The target is a protein from Hahella annotated as containing an MXAN-0049 immunity protein domain, and the sequence used here may cover only one domain. Its binding site is mostly loops, bordered by a helical patch and a strand. No binding was measured: every structure and outcome below is a computed prediction.

Target sequence: MKYFLFNTLGDTSNDDYCFTSDTPEGGIDSWGLIAGYRIADEYPNGIEKTILRLEEEYPGLVLASYIGNADRMLAFRKDVAKVIVDTNQSETEVIPFTLLDHKGKIRSEDYVFINPVGAIDCVNWKESVCTRDNEGNIETYEKLVFSKEKLEQRPHLFRIKFDTSLYLFSEALANTLLSKGYTNLIFKDIEVA

Starting binder, a 63-residue minibinder: MSEKEIELIVRFIVKEILRKLKRGGSKSIEEVFNEVFKRVLRRYDPKDIEIIKERVIDALKGQ

Predicted structure:
């Protein structure tokens, strides 16, 4: 199955879209959303109200299907998130939040974060050109190559072990989303060996 | 990277550093910088990383 790397910044060439450089506040922040932990275990008493503010410099006229962000979070409109969760056959959590405009007024209640739980070991270290820390996490890379063998029989959406802020979408899921006319979705080719 | 991508990342890093310093506890300024940069910058070209670091520092000097 072919995979794409999802660009969490979205389509930054389109100035009509809304973007954010803020972290979520209240219940959970971007650090908690990108680690790959099961959030239900980390927040056994539930998550308090979470807000996310849109970027002042990019107030945008158009709420797209996805909110482009520097936080590496998966912030999707609820209908898009439902398609993803229904397609993905691995544990994926849905975390509601209130989207605020840059002035702090409610812009939408129709968005959620999604959390694909865990991470999958899929990097081809022999072919990749990168540095790793003492825990094996990627520090920097010039070239990230994925293993053909390690990508066999994997979910439609998952996090990459050793950098849980990177997401692979199957070609089938990506095509389904694009065929539905959803916007602000950028899927990048990956190298597989 | 495009200028807009760099600007979005710079703003995020500045906001995260300031937030962590205000909530700080016992972490030094250096520890906060290293933590945020390590999280955010691990997958960019060295040229882009250098630009981002310079802009973050300049923005923080204006605080």
């Amino acid at each position: 199955m072919k995979y794409f790397l999802f660009n969490t910044l979205g389509d930054t060439s389109n100035d009509d879209y809304c973007f954010t450089s803020d972290t979520p506040e209240g219940g959970i922040d971007s650090w908690g959303l990108i680690a790959g932990y099961r959030i239900a275990d980390e927040y056994p008493n539930g998550i308090e109200k979470t807000i996310l503010r849109l970027e002042e410099e990019y107030p945008g006229l158009v709420l797209a299907s996805y909110i482009g962000n520097a936080d590496r979070m998966l912030a999707f409109r609820k209908d898009v998130a439902k398609v993803i969760v229904d397609t993905n056959q691995s544990e994926t959590e849905v975390i509601p939040f209130t989207l605020l405009d840059h002035k702090g007024k409610i812009r939408s209640e129709d968005y959620v974060f999604i959390n694909p739980v865990g991470a999958i070991d899929c990097v081809n270290w022999k072919e990749s050109v990168c540095t790793r820390d003492n825990e094996g996490n990627i520090e920097t890379y010039e070239k990230l190559v994925f293993s053909k063998e390690k990508l066999e029989q994997r979910p439609h959406l998952f996090r990459i072990k050793f950098d849980t802020s990177l997401y692979l979408f199957s070609e089938a899921l990506a095509n389904t989303l694009l065929s539905k006319g959803y916007t602000n979705l950028i899927f990048k080719d990956i190298e597989v060996a | 990277m495009s200028e807009k991508e760099i600007e979005l990342i710079v703003r995020f890093i500045v906001k995260e550093i300031l937030r962590k310093l205000k909530r700080g506890g016992s972490k030094s300024i250096e520890e906060v910088f290293n933590e945020v940069f390590k999280r955010v910058l691990r997958r960019y070209d060295p040229k882009d990383i250098e630009i981002i670091k310079e802009r973050v520092i300049d923005a923080l000097k204006g605080q």

The binder's first helix lies along the target's Leu9, Phe19 and Tyr58 and passes the acidic Asp22, Glu55 and Glu57. Its second helix and the following loop reach the target's Trp31, Arg72 and the strand around Tyr141. Each mutant is compared with the working design, the best so far.

We begin with V40K, for which predicted binding worsens sharply. The binder's Val40, at the end of the second helix, hydrogen-bonds through its backbone to the target's Arg72. With lysine there, no reliable complex emerges. Lysine has the same backbone, so the likely trouble is a long, charged side chain replacing a compact, nonpolar one.

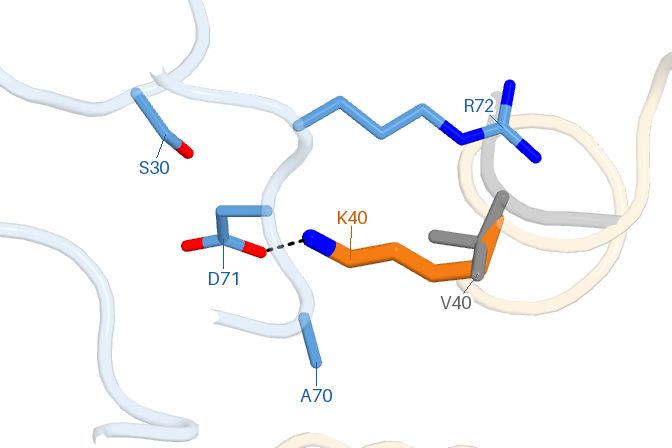
V40K near the target's Ser30, Asp71 and Arg72, with the old side chain gray, the new one orange and target residues blue. These views use one predicted model apiece and draw its polar contacts as dashes; the text follows the consensus of the predictions, so the two can differ.

The R11I, F12L, K38Q mutant is expected to bind far less avidly than the working design. The binder's Arg11 forms salt bridges with the target's Glu55 and Glu57, its Phe12 rests on Ser21, Ala70 and Asp71, and its Lys38 pairs with Asp133. The mutant's placement is uncertain. Removing two positive charges that face acids is a plausible cause, though no mutation is isolated.

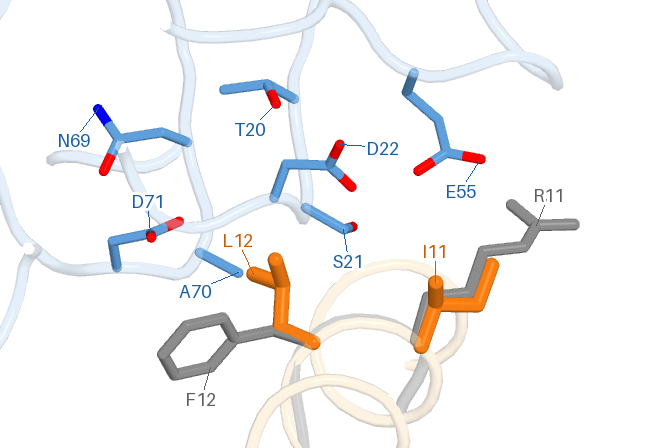
F12L and R11I, overlaid on the earlier design's pose, near the target's Ser21, Glu55, Ala70 and Asp71.

With R11I, F12L and D45T, the modelled affinity is much lower. The binder's Ile11 leans on the target's Tyr58 but cannot make arginine's salt bridges. Leu12 keeps phenylalanine's partners, and Thr45, in the loop, only grazes the target's Tyr141. Binder contacts with Asp22 and Trp31 also disappear. The missing charge is again a suspect.

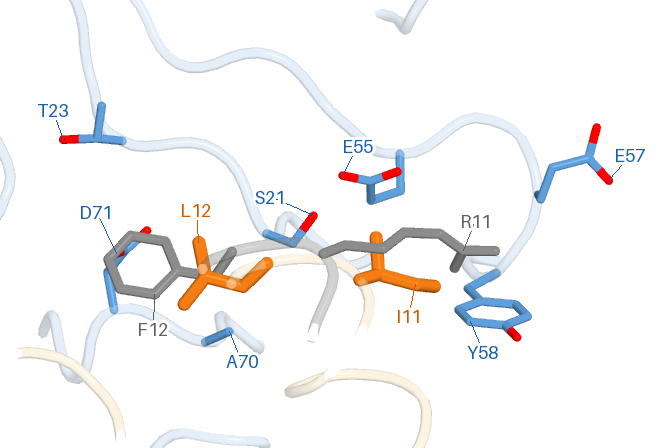
F12L and R11I beside the target's Ser21, Glu55, Glu57, Tyr58 and Ala70.

Next is E5L, E7A and I9M versus the working design: predicted to be far weaker. In the binder's first helix, Glu5 and Ile9 both lie against the target's Leu9, while Glu7 just brushes Tyr58. These contacts look modest, yet the mutant finds no dependable pose, so we cannot say which change matters.

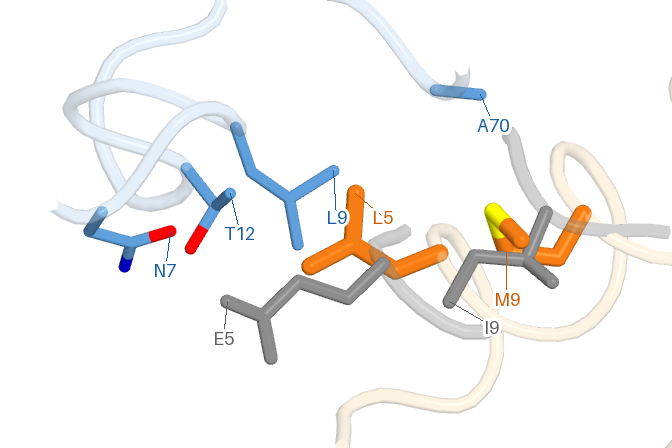
E5L and I9M near the target's Asn7, Leu9, Thr12 and Ala70.

The E5D, E16I, V40E mutant shows greatly reduced binding in the prediction. Aspartate shortens the binder side chain that reaches the target's Leu9 and Thr12, and isoleucine cannot supply Glu16's hydrogen bond to the target's Trp31. No convincing complex forms. Position 40 may dislike either charge, although the accompanying mutations cloud that inference.

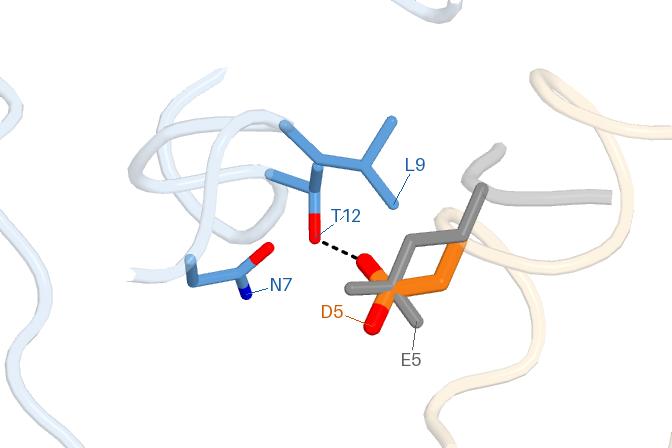
E5D beside the target's Asn7, Leu9 and Thr12.

For E7N, predicted binding improves. Where the binder's Glu7 hardly meets the target's Tyr58, Asn7 makes a hydrogen bond to it. The neutral amide also removes a negative charge near the target's Glu57, which may help. Although the binder's Lys15 stops packing against Asp22, E7N is carried into the working design.

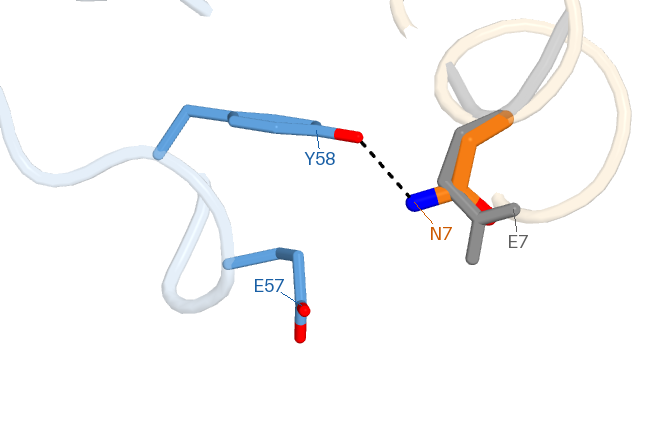
E7N beside the target's Glu57 and Tyr58.

The L41T mutant is likely to bind about as well as the working design. The binder's Leu41, in the loop, has no lasting target contact, and threonine only skims the target's Arg72. The binder's Lys38 trades Asp133 for Glu139 as its salt-bridge partner. Position 41 seems peripheral, and leucine stays.

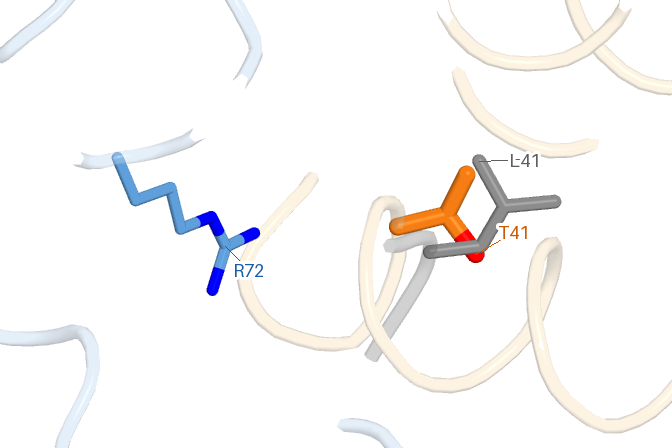
L41T near the target's Arg72.

With F12L alone, the computed affinity is lower. Leucine still meets the target's Ser21, Ala70 and Asp71 and adds Asp22, so its own contacts do not explain the drop. Elsewhere, the binder's Glu16 lets go of Trp31, and its Lys4 loses a hydrogen bond to Thr12. Perhaps the smaller side chain seats the helix differently in this setting.

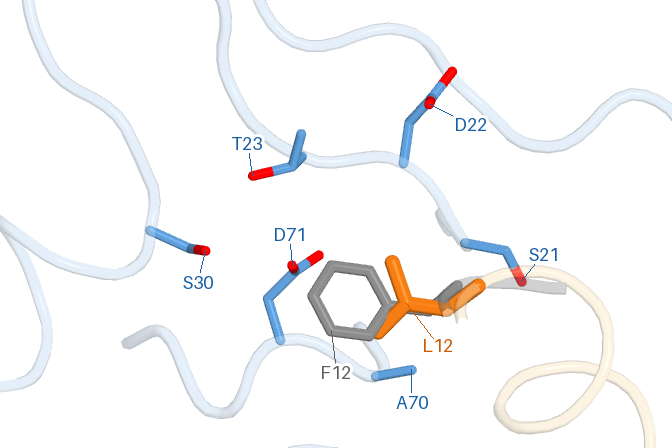
F12L among the target's Ser21, Asp22, Ala70 and Asp71.

Now take L8V, E16V and R39K against the working design: much weaker, by prediction. The binder's Leu8 nestles among the target's Leu9, Phe19 and Tyr58, while its Glu16 and Arg39 both engage Trp31. The mutant cannot be placed with confidence. Valine has less reach and suits helices poorly, but any of these mutations could contribute.

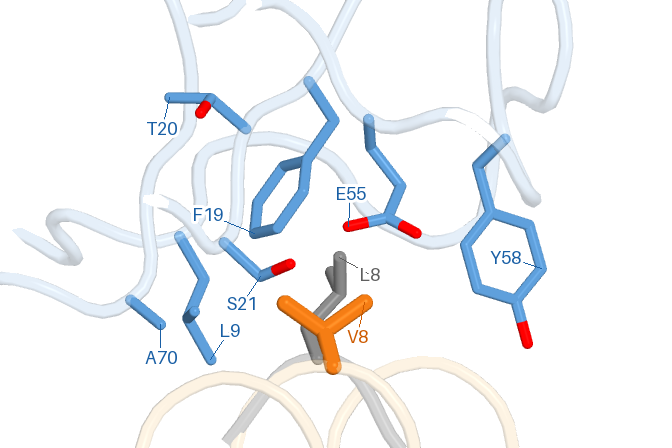
L8V among the target's Leu9, Phe19, Ser21 and Tyr58.

The L8M, E35I, R43K mutant shows essentially unchanged predicted binding. The binder's Met8 keeps leucine's partners and adds the target's Asn69, as a flexible hydrophobic chain well might. Ile35 rests on the target's Trp31 just as glutamate does. Lys43 retains Tyr141 but loses arginine's contacts with Arg72 and Leu166. None of these mutations is kept.

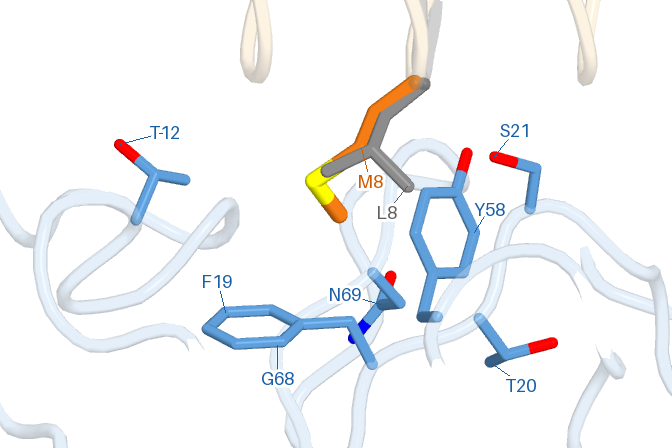
L8M among the target's Phe19, Ser21, Tyr58 and Asn69.

When N7M, R42M and R43W come together, modelled binding worsens. The binder's Met7 touches the target's Tyr58 without asparagine's hydrogen bond. Met42 gives up arginine's salt bridge to the target's Asp163 and its backbone bond to Tyr141. Trp43 contacts only Arg72, leaving Tyr141 and Leu166. Nonpolar bulk appears a poor substitute for these polar links.

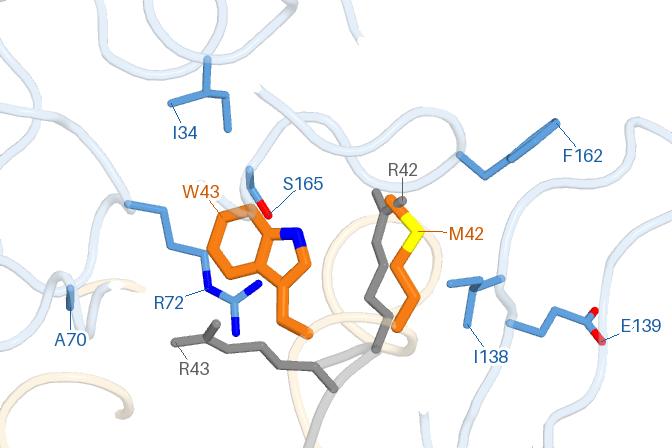
R43W and R42M near the target's Arg72, Ile138, Glu139 and Ser165.

The N7L, R19I, Y44Q mutant is expected to bind less avidly than the working design. The binder's Leu7 lies against the target's Glu57 and Tyr58, again without the hydrogen bond. Ile19 forfeits arginine's salt bridge with the target's Asp29, and Gln44 loses tyrosine's faint contacts with Arg72 and Tyr141. The lost polar bonds may account for the decline.

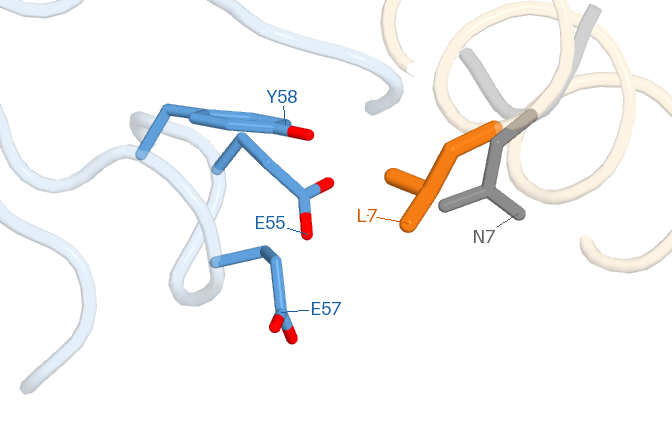
N7L beside the target's Glu55, Glu57 and Tyr58.

With F12L, R43S and Y44M, the predicted affinity is higher. The binder's Leu12 keeps phenylalanine's partners. Ser43 removes a positive charge from beside the target's Arg72, hydrogen-bonds to Asp163 and pairs its backbone with Glu139. Met44 pairs its backbone with the target's Tyr141, which tyrosine only brushes. A smaller residue at 43 plausibly lets the loop settle along the target's strand.

Since F12L alone is unfavorable in the model, the gain probably comes from the loop mutations, whose shares cannot be separated. All three enter the working design, even though the binder's Glu16 loses contact with Trp31.

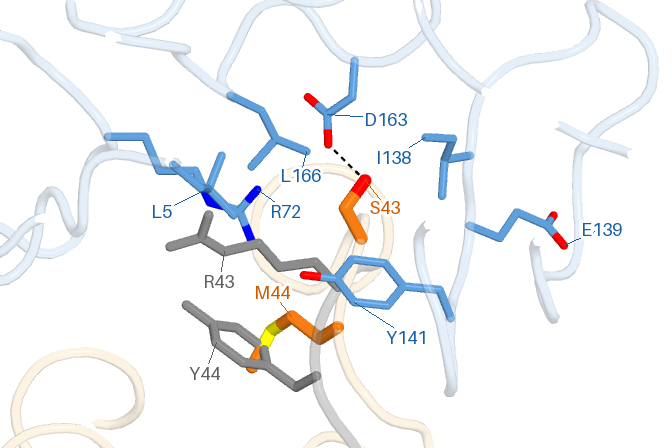
R43S and Y44M beside the target's Arg72, Glu139, Tyr141, Asp163 and Leu166.

Consider K4L, I9M and R42Y versus the working design: computed to be far weaker. The binder's Leu4 keeps the target's Thr12 but loses lysine's contacts with Phe19 and Tyr58 and its salt bridge to Asp15. Met9 shifts from the target's Leu9 to Ala70. Tyr42 stays beside the target's Arg72 but abandons Asp163 and Ser165. Losing salt bridges at both ends of the interface is a likely cause.

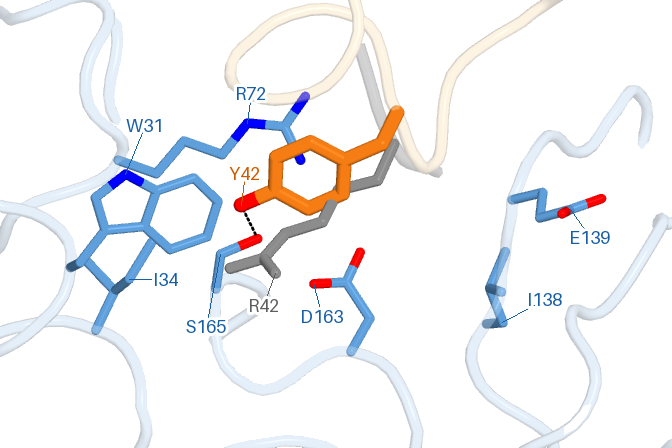
R42Y near the target's Arg72, Asp163 and Ser165.

The L8Q, R39H, D45E mutant shows much the same predicted binding. The binder's Gln8 loses the target's Leu9 but retains Phe19, Tyr58 and the backbone bond to Ser21, suggesting that reach matters here. His39 hydrogen-bonds to the target's Trp31, whereas arginine bonds to Ser30, and Glu45 remains marginal. The binder's Asn7 loses its bond to Tyr58, perhaps offset by new contacts elsewhere. The working design stands.

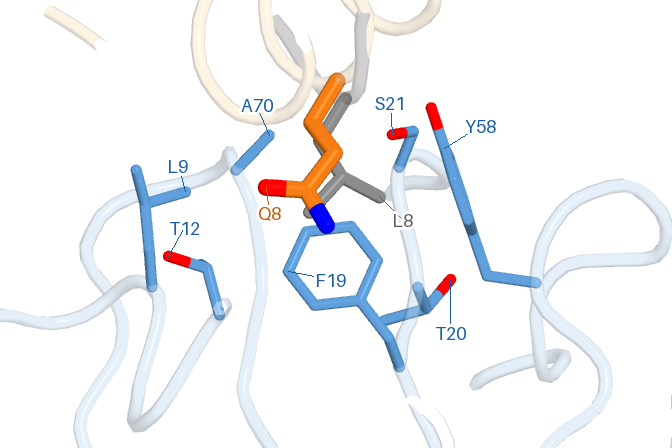
L8Q among the target's Leu9, Phe19, Ser21 and Tyr58.

The best design overall carries E7N, F12L, R43S and Y44M. It has a confidently modelled interface and is predicted to bind far better than the starting binder.

Final binder: MSEKEINLIVRLIVKEILRKLKRGGSKSIEEVFNEVFKRVLRSMDPKDIEIIKERVIDALKGQ

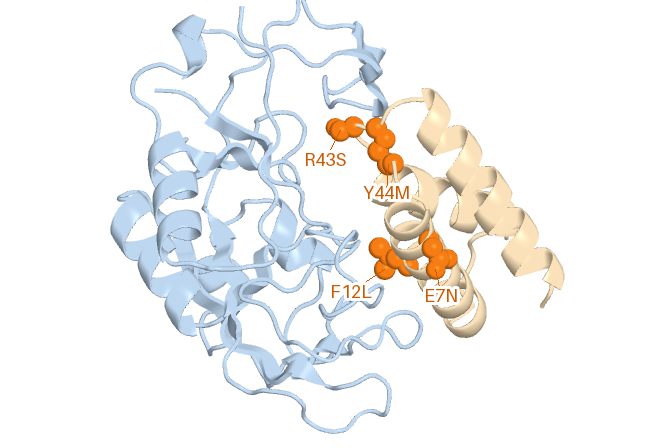
The whole final complex, with the target pale blue, the binder pale orange and side chains that differ from the start as orange spheres.

Along the binder's first helix, the predictions favor positive residues at 4, 11 and 15, facing the target's Asp15, Glu55 and Asp22, and a small neutral amide at 7 beside Tyr58. Binder position 8 seems to need the reach of leucine, methionine or glutamine to meet Phe19 and Tyr58. Position 12 suits phenylalanine, with leucine faring well only alongside the altered loop.

Further along the binder, they favor a hydrogen-bonding residue at 39 near the target's Trp31, valine at 40, arginine at 42 for Asp163, and serine and methionine at 43 and 44, whose backbones pair with the target's strand. They argue against charge at 40 and against replacing the polar partners at 4, 7, 11 and 42 with hydrophobic ones, though most of that evidence comes from combined mutations.